Changing a nanobody against a Myb-like domain-containing protein

The target is a Myb-like domain-containing protein, with this sequence: MKCKSGFSKENLETYEVDGIKYRKSNHRMIYNPEFHENHGKKWSEEDKAYLVQMRPAMKWADLSLALGRTHDVCADKYYELKKQGKLEYYKNLEA

The starting nanobody, numbered sequentially rather than by an antibody scheme, was: EVQLVESGGGLVQAGGSLRLSCVASGIILSYNYMAWYRQPPGNERDWVATIGGTIIFYADSVKGRFTVSRDNAKNTLYLQMNSLEPEDTATYYCWDDDDEIWGQGTLVTVSS

Structure prediction before any mutation:
């Protein structure tokens, strides 16, 4: 969910598939330590480069799993880098 | 560039029906999770329905009255709204989760 100042409980509803929780409204995986190992950790230069270089070829759901961070955290970082004018820098960064 | 264009809104009497359309360009609709949201006057956007993969979900307030579907050949998402109530009055938005974009919205007004 992007921005809320008031909402129905249906915006928060989840469902499970094989023990994994997802948000009904957008099918995003709810925070799960088995999949989001890097939750709360600083972003290395390598992870930022991966994010920027792979976004054209990978959906957020796949980037989320590869980087060990939720969809929202990955997307927020990408747009932060875009706002800072850093996409071209990381696009060309070799790890 | 990705664009979503909603249409089909209008004024309808309570108990009536409308079908909304969302035409996508720049993406293949069937590869994504798509949703309908609505924003009642003076309120925040509320979720209505989601379709993608093998799933379809509805908000409880519309379940049994609204049906989401898609036509892959036309790259179009639909929302069939039946048994409309004044509380359904809102601007309805199409949403693409992966590209995180909204359409411009289409206004539905349900009179009593």
């Amino acid at each position: 969910m992007k921005c809320k100042s008031g909402f129905s409980k249906e915006n928060l509803e989840t469902y499970e598939v094989d023990g994994i929780k997802y948000r009904k409204s957008n099918h995003r995986m709810i925070y799960n330590p088995e999949f989001h190992e890097n939750h709360g950790k600083k972003w290395s230069e390598e992870d930022k480069a991966y994010l920027v270089q792979m976004r054209p070829a990978m959906k957020w759901a796949d980037l989320s799993l590869a980087l060990g961070r939720t969809h929202d955290v990955c997307a927020d970082k990408y747009y932060e880098l875009k706002k800072q004018g850093k996409l071209e820098y990381y696009k060309n960064l070799e790890a | 560039e990705v664009q979503l264009v909603e249409s089909g809104g209008g004024l309808v009497q309570a108990g009536g029906s409308l079908r909304l359309s969302c035409v996508a360009s720049g993406i293949i609709l069937s590869y994504n999770y798509m949703a309908w949201y609505r924003q009642p006057p003076g309120n925040e956007r509320d979720w209505v329905a989601t379709i993608g993969g093998t799933i379809i979900f509805y908000a409880d307030s519309v379940k049994g009255r609204f049906t989401v579907s898609r036509d892959n050949a036309k790259n179009t998402l639909y929302l069939q709204m039946n048994s409309l109530e004044p509380e359904d009055t809102a601007t309805y938005y199409c949403w693409d989760d992966d590209d995180e974009i909204w359409g411009q919205g289409t206004l539905v007004t349900v009179s009593s």

All structures and binding outcomes described here were computed, not measured.

The first mutant was Tyr33Trp + Phe57Leu. In the nanobody, CDR1 Tyr33 lay against the target's His27 and hydrogen-bonded to it, while CDR2 Phe57 rested on the target's Tyr15 and Lys24. The pair was predicted to improve binding and became the parent sequence. Both new side chains kept the same partners, though Trp33 lacked the hydrogen bond, and framework Arg45 and Ser61 gained hydrogen bonds to the target's Asn11 and Glu10, respectively. The broader tryptophan ring may cover His27 better, but neither change was tested alone.

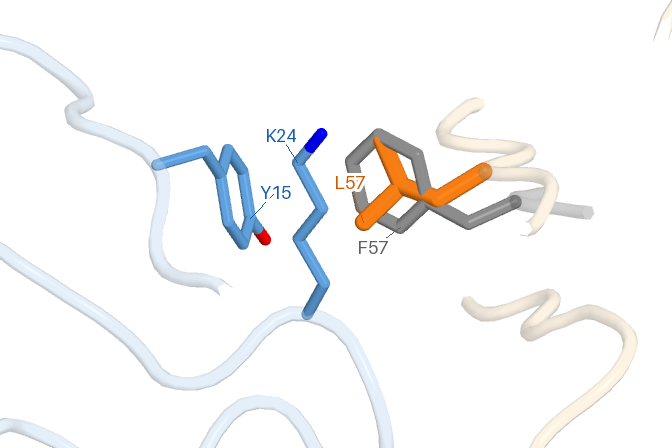
Phe57Leu beside Tyr15 and Lys24, with the old side chain in gray, the new one in orange and target residues in blue. Each close-up shows one of several predicted models, with close polar atoms joined by dashes; the description keeps to bonds found in a majority of the models.

Ala35Thr altered a CDR1 residue that only grazed the target's Ser25. Predicted affinity decreased sharply, and no reliable complex emerged. There may be too little room here for a branched side chain.

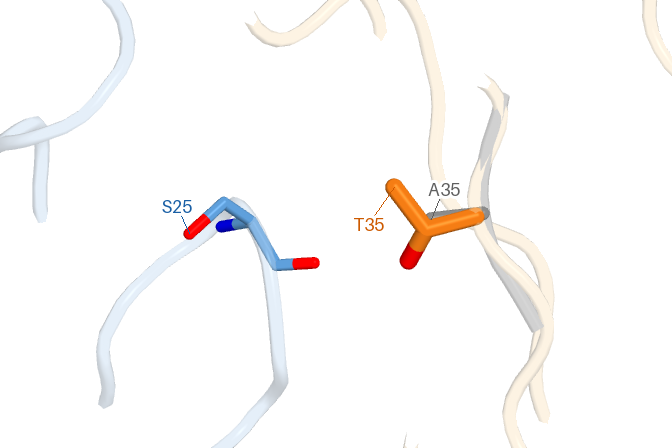
Ala35Thr near the target's Ser25, with the mutant overlaid on the parent's pose.

Next came Asp98Tyr, in CDR3, where the aspartate lay against the target's Lys59. The change was predicted to be very damaging. The mutant could not be placed with confidence, perhaps because a bulky neutral ring is a poor substitute for an acid near a lysine.

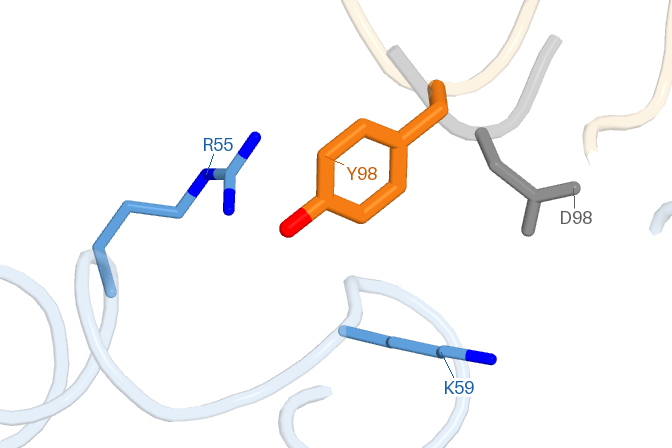
Asp98Tyr with the target's Arg55 and Lys59.

Asp97Gln + Asp98Gly removed adjacent CDR3 acids. Asp97 had touched the target's Asn26 and formed a salt bridge with its Arg28, and Asp98 had contacted Lys59. The result was a large predicted loss, with no dependable binding mode. Stripping negative charge from a loop facing basic residues is a plausible cause.

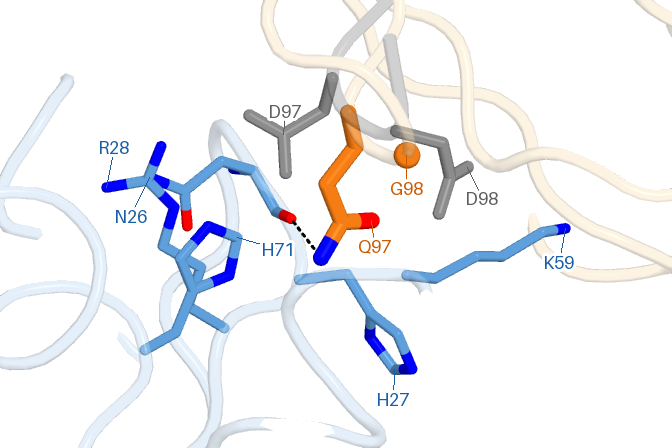
Asp97Gln + Asp98Gly with the target's Asn26, His27, Arg28, Lys59 and His71.

In CDR2, Ala59Asn replaced a methyl group nestled against the target's Glu10. This mutant was expected to be a much weaker binder. Its position on the target was uncertain, so crowding by the larger amide is only a guess.

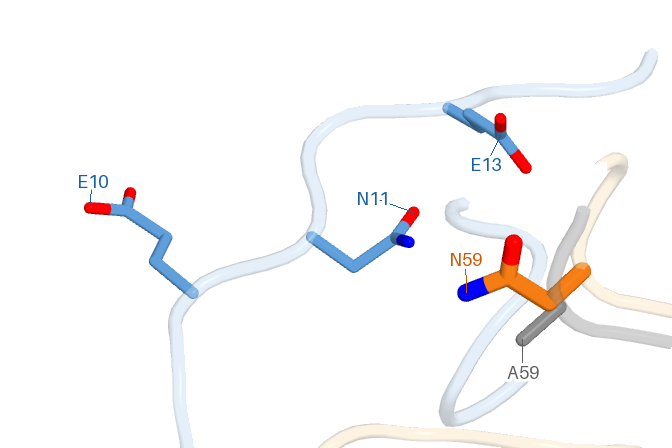
Ala59Asn near the target's Glu10, Asn11 and Glu13.

Tyr31Asp changed a CDR1 residue whose backbone hydrogen-bonded to the target's Lys59. Predicted affinity increased, and the change joined the parent sequence. Asp31 made the same backbone bond, so direct contacts did not explain the gain. Longer-range attraction to the lysine may have helped.

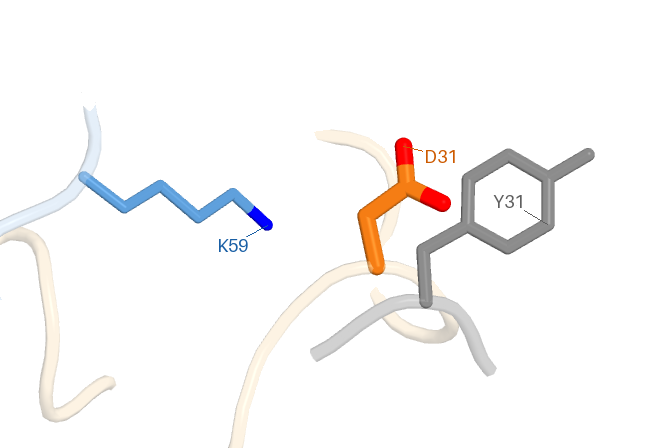
Tyr31Asp beside the target's Lys59.

CDR2 Thr50 hydrogen-bonded to the backbone of the target's Lys24 and Ser25 and fitted closely against Ser25. Thr50Ser was predicted to impair binding severely. Serine kept the hydrogen bonds but not the close fit, and the nanobody's Asp98 lost its links to the target's Arg55 and Trp60, pairing with Lys59 instead. Threonine's methyl group probably helps seat the whole nanobody.

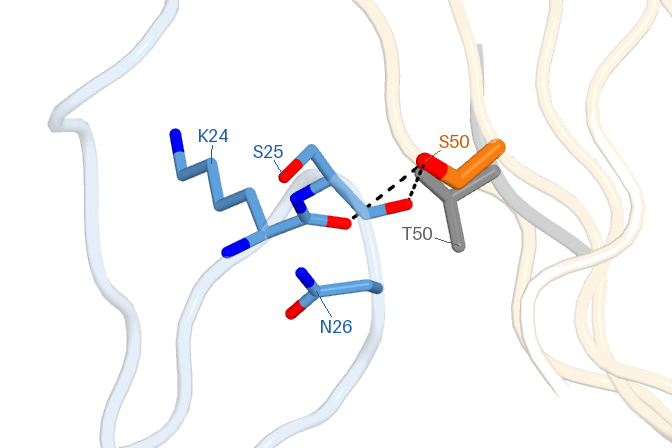
Thr50Ser with the target's Lys24, Ser25 and Asn26.

The next mutant was Trp33Tyr + Asp98Tyr. Trp33 covered the target's His27. In this parent, Asp98 touched Lys59, formed a salt bridge with Arg55, and made hydrogen bonds involving the backbone with Arg55 and Trp60. Predicted affinity fell steeply, and no convincing complex was found. Asp98Tyr had already been damaging alone, so this said little about position 33.

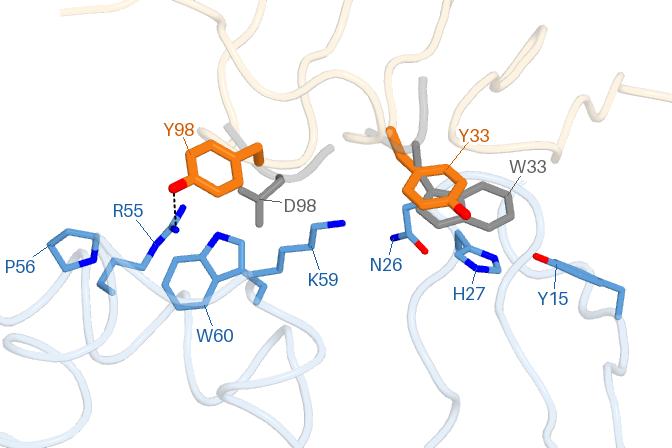
Trp33Tyr + Asp98Tyr with target residues including His27, Arg55, Lys59 and Trp60.

Thr50Asp put a charge where threonine had bonded to the backbone of the target's Lys24 and Ser25. A large loss was predicted. The nanobody bound in a different orientation, with Asp50 against the target's Tyr79 and salt-bridged to its Lys82. The original site probably could not accommodate a buried carboxylate.

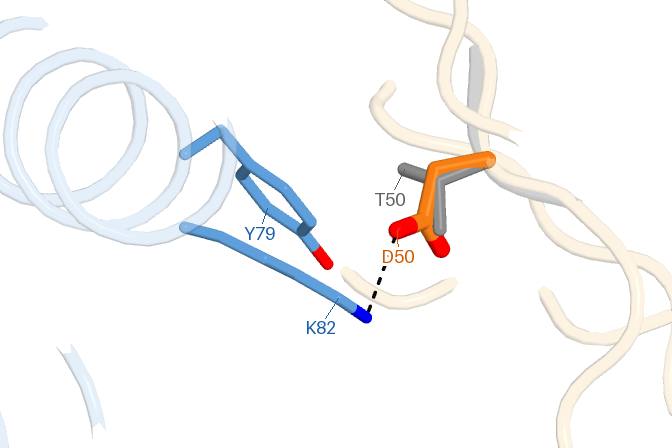
Thr50Asp with the target's Tyr79 and Lys82, the parent nanobody overlaid on the new pose.

Thr50Leu + Ile55Val changed that same threonine along with a CDR2 isoleucine that brushed the target's Tyr15. The combination was predicted to impair binding. Val55 settled against Tyr15, and Leu50 met the target's Asn26 and His27 without threonine's hydrogen bonds, while the nanobody's Asp97 lost its salt bridge to Arg28. The missing hydroxyl is a likely culprit, though the changes were not separated.

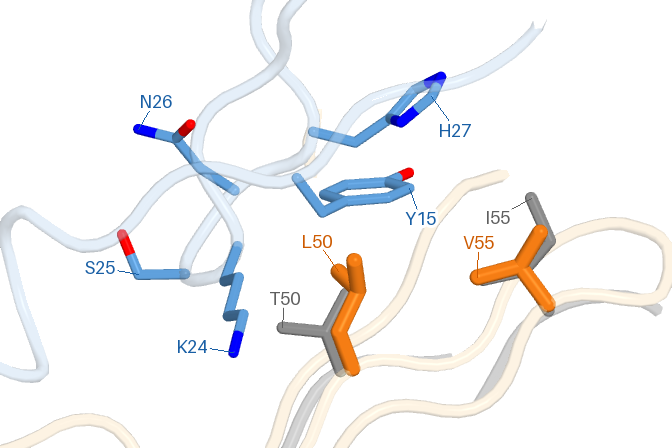
Thr50Leu + Ile55Val with the target's Tyr15, Lys24, Ser25, Asn26 and His27.

In Ala59Arg + Asp97Gln, the alanine had touched the target's Glu10, and the aspartate its Asn26 and Arg28. This mutant was expected to bind far more weakly. Arg59 formed a salt bridge with Glu10, but the nanobody's Ser61 lost its hydrogen bonds to that residue. Gln97 bonded to the Asn26 backbone and gave up the Arg28 salt bridge. The new ion pair apparently did not repay what was lost.

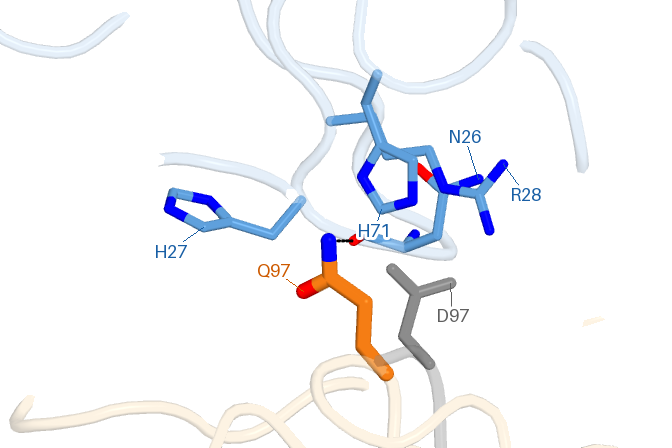
Asp97Gln with the target's Asn26, His27, Arg28 and His71.

Trp33Ser shrank the side chain lying over the target's His27. It was predicted to be highly damaging and left no trustworthy model of the complex. Serine presumably cannot supply the surface that an aromatic ring offers the histidine.

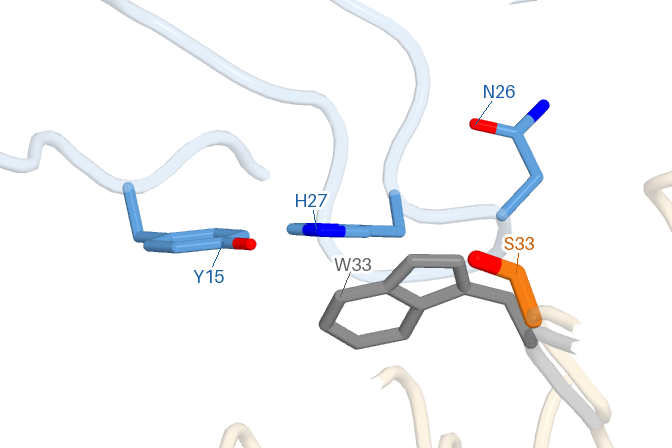
Trp33Ser near the target's Tyr15, Asn26 and His27.

Asp98Val placed a branched hydrophobic residue where aspartate had engaged the target's Arg55, Lys59 and Trp60. Predicted affinity dropped greatly. Val98 made no lasting contact, and the nanobody's Asp31 and Asn32 lost their hydrogen bonds to Lys59. An acid at position 98 thus seems to steady the neighboring CDR1 contacts too.

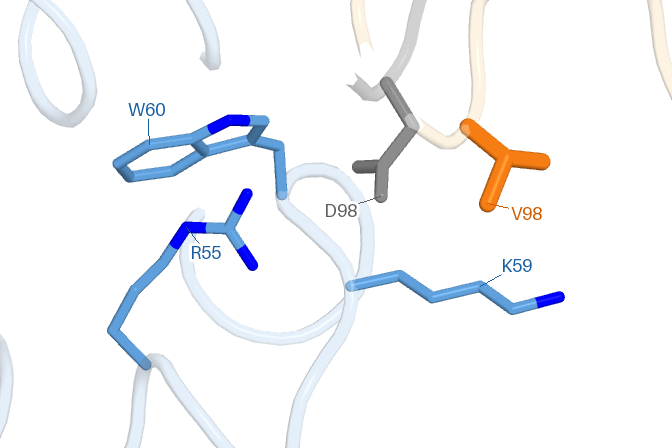
Asp98Val with the target's Arg55, Lys59 and Trp60.

Glu100Asp shortened a CDR3 side chain that formed a salt bridge with the target's Arg28 and a hydrogen bond with its Tyr79. The predicted loss was large. Asp100 scarcely reached Arg28 and no longer bonded to Tyr79, suggesting that the right charge helps only on a long enough side chain.

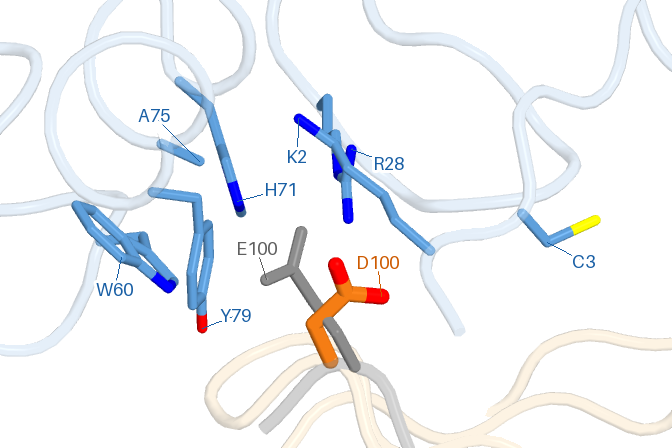
Glu100Asp with target residues including Arg28, His71 and Tyr79.

Asp98Glu lengthened the acid that contacted the target's Arg55, Lys59 and Trp60. It was predicted to be advantageous and was carried into the parent sequence. Glu98 retained the salt bridge and hydrogen bonds and also leaned against Trp60, although the nanobody's Glu100 lost its bond to Tyr79. The extra methylene probably added contact surface while keeping the charge in place.

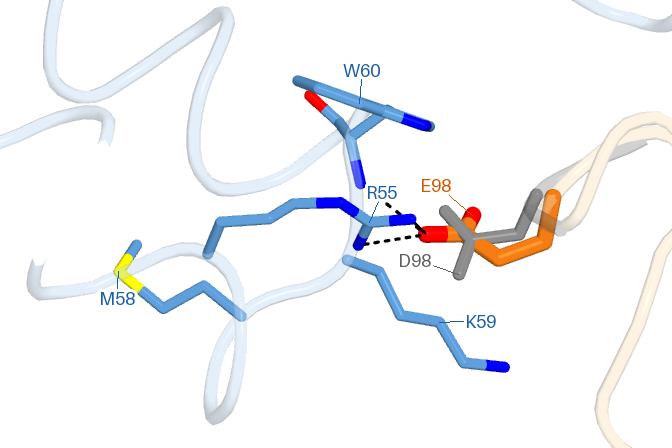
Asp98Glu with the target's Arg55, Met58, Lys59 and Trp60.

In CDR1, Asn32Trp replaced an amide hydrogen-bonded to the target's Lys59. Predicted affinity decreased. Trp32 lay along the lysine without that bond, so nonpolar contact appeared to be an inadequate replacement.

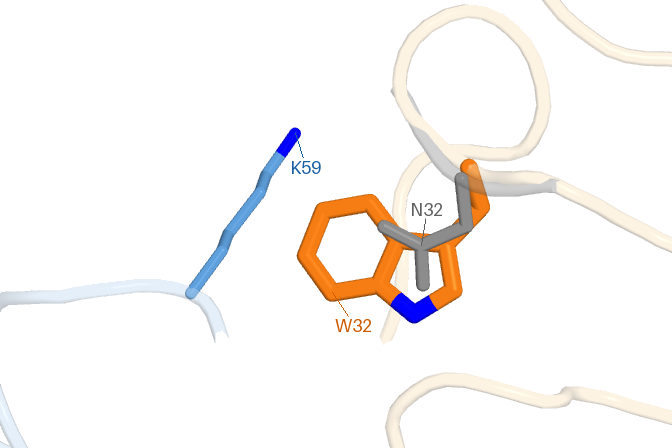
Asn32Trp beside the target's Lys59.

Leu57Phe + Glu98Phe altered the leucine resting on the target's Tyr15 and Lys24 and the glutamate engaging its Arg55, Lys59 and Trp60. The pair was predicted to impair binding greatly. Phe57 kept the same neighbors, whereas Phe98 lost the Arg55 salt bridge and the Trp60 contacts. The nanobody's Asp99 paired with Arg55 instead, but its Asp97 let go of Arg28. Earlier mutants point to the missing acid at position 98 as the likelier cause.

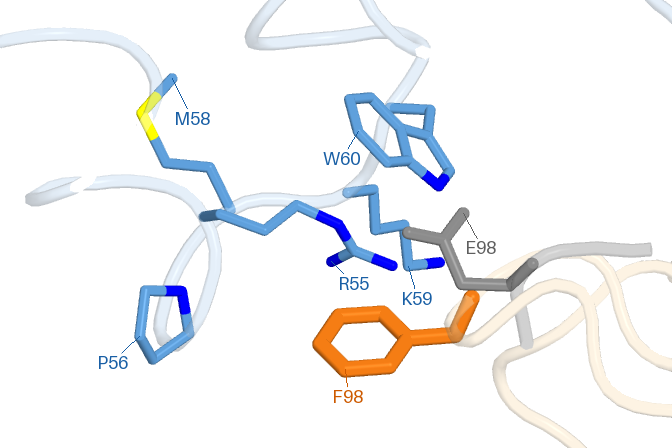
Glu98Phe with target residues including Arg55, Lys59 and Trp60.

Trp33Tyr + Ile55Lys changed the ring over the target's His27 and the isoleucine at the edge of its Tyr15. A much weaker binder was expected from this mutant. Tyr33 regained its hydrogen bond to His27 and Lys55 lay against Tyr15, but the nanobody's Thr50 lost its bond to the Lys24 backbone. Either the smaller ring or added positive charge near Lys24 could have been responsible.

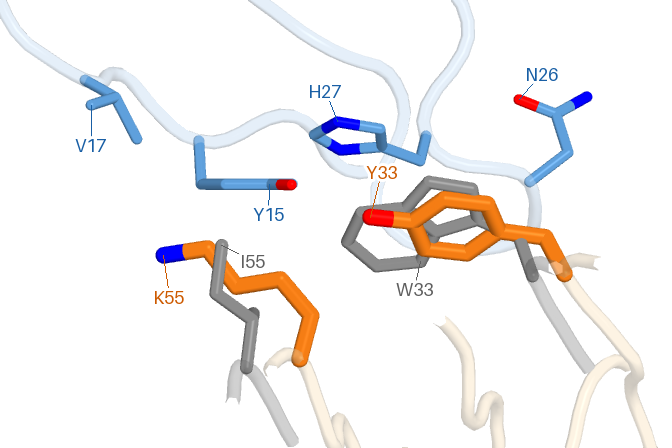
Trp33Tyr + Ile55Lys with the target's Tyr15, Val17, Asn26 and His27.

Thr50Phe introduced a ring where threonine had fitted against the target's Ser25 and bonded to the nearby backbone. It brought a large predicted loss, and no credible binding orientation was found. Phenylalanine has no hydroxyl and was probably too bulky as well.

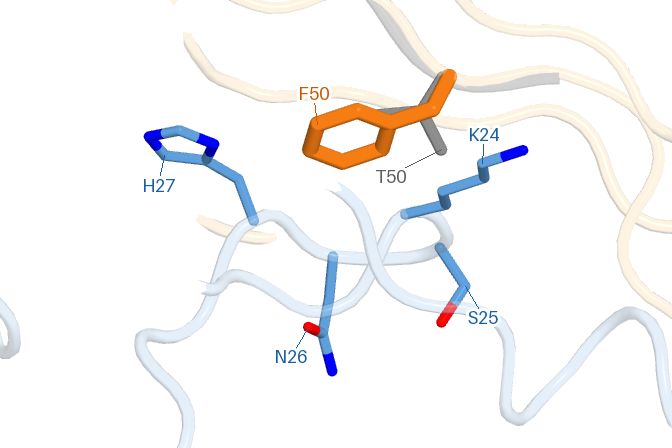
Thr50Phe with the target's Lys24, Ser25, Asn26 and His27, the mutant overlaid on the parent's pose.

The best design carried Tyr31Asp + Tyr33Trp + Phe57Leu + Asp98Glu. Its interface was modelled with confidence, and it was predicted to bind far better than the starting nanobody.

Its sequence was: EVQLVESGGGLVQAGGSLRLSCVASGIILSDNWMAWYRQPPGNERDWVATIGGTIILYADSVKGRFTVSRDNAKNTLYLQMNSLEPEDTATYYCWDDEDEIWGQGTLVTVSS

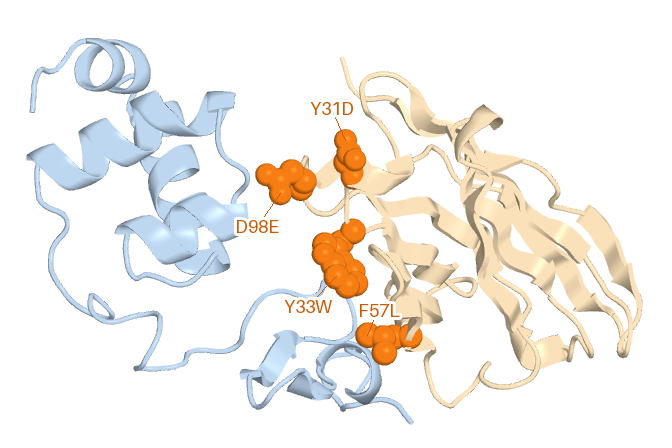
The final complex, with the target in pale blue, the nanobody in pale orange and side chains that differ from the start as orange spheres.

Against this target, the predictions favored an acidic CDR3 with the right reach: glutamate at nanobody position 98 for the target's Arg55, Lys59 and Trp60, and Glu100 for its Arg28. Asp97 also paired with Arg28, though it was never changed alone. In CDR1 they favored Asp31 and Asn32 beside the target's Lys59, and a large aromatic residue at position 33 over its His27. Position 50 suited threonine, with both a hydroxyl for the target's Lys24 and Ser25 backbone and a methyl for a close fit. Leu57 provided nonpolar contact with the target's Tyr15 and Lys24, while framework Trp47, never varied, lay against its Glu10, Asn11, Lys24 and Ser25. The predictions argued against enlarging the nanobody's Ala35 or Ala59, replacing Thr50, putting a bulky ring at position 32, shrinking Trp33 to serine, shortening Glu100 or removing the charge at position 98.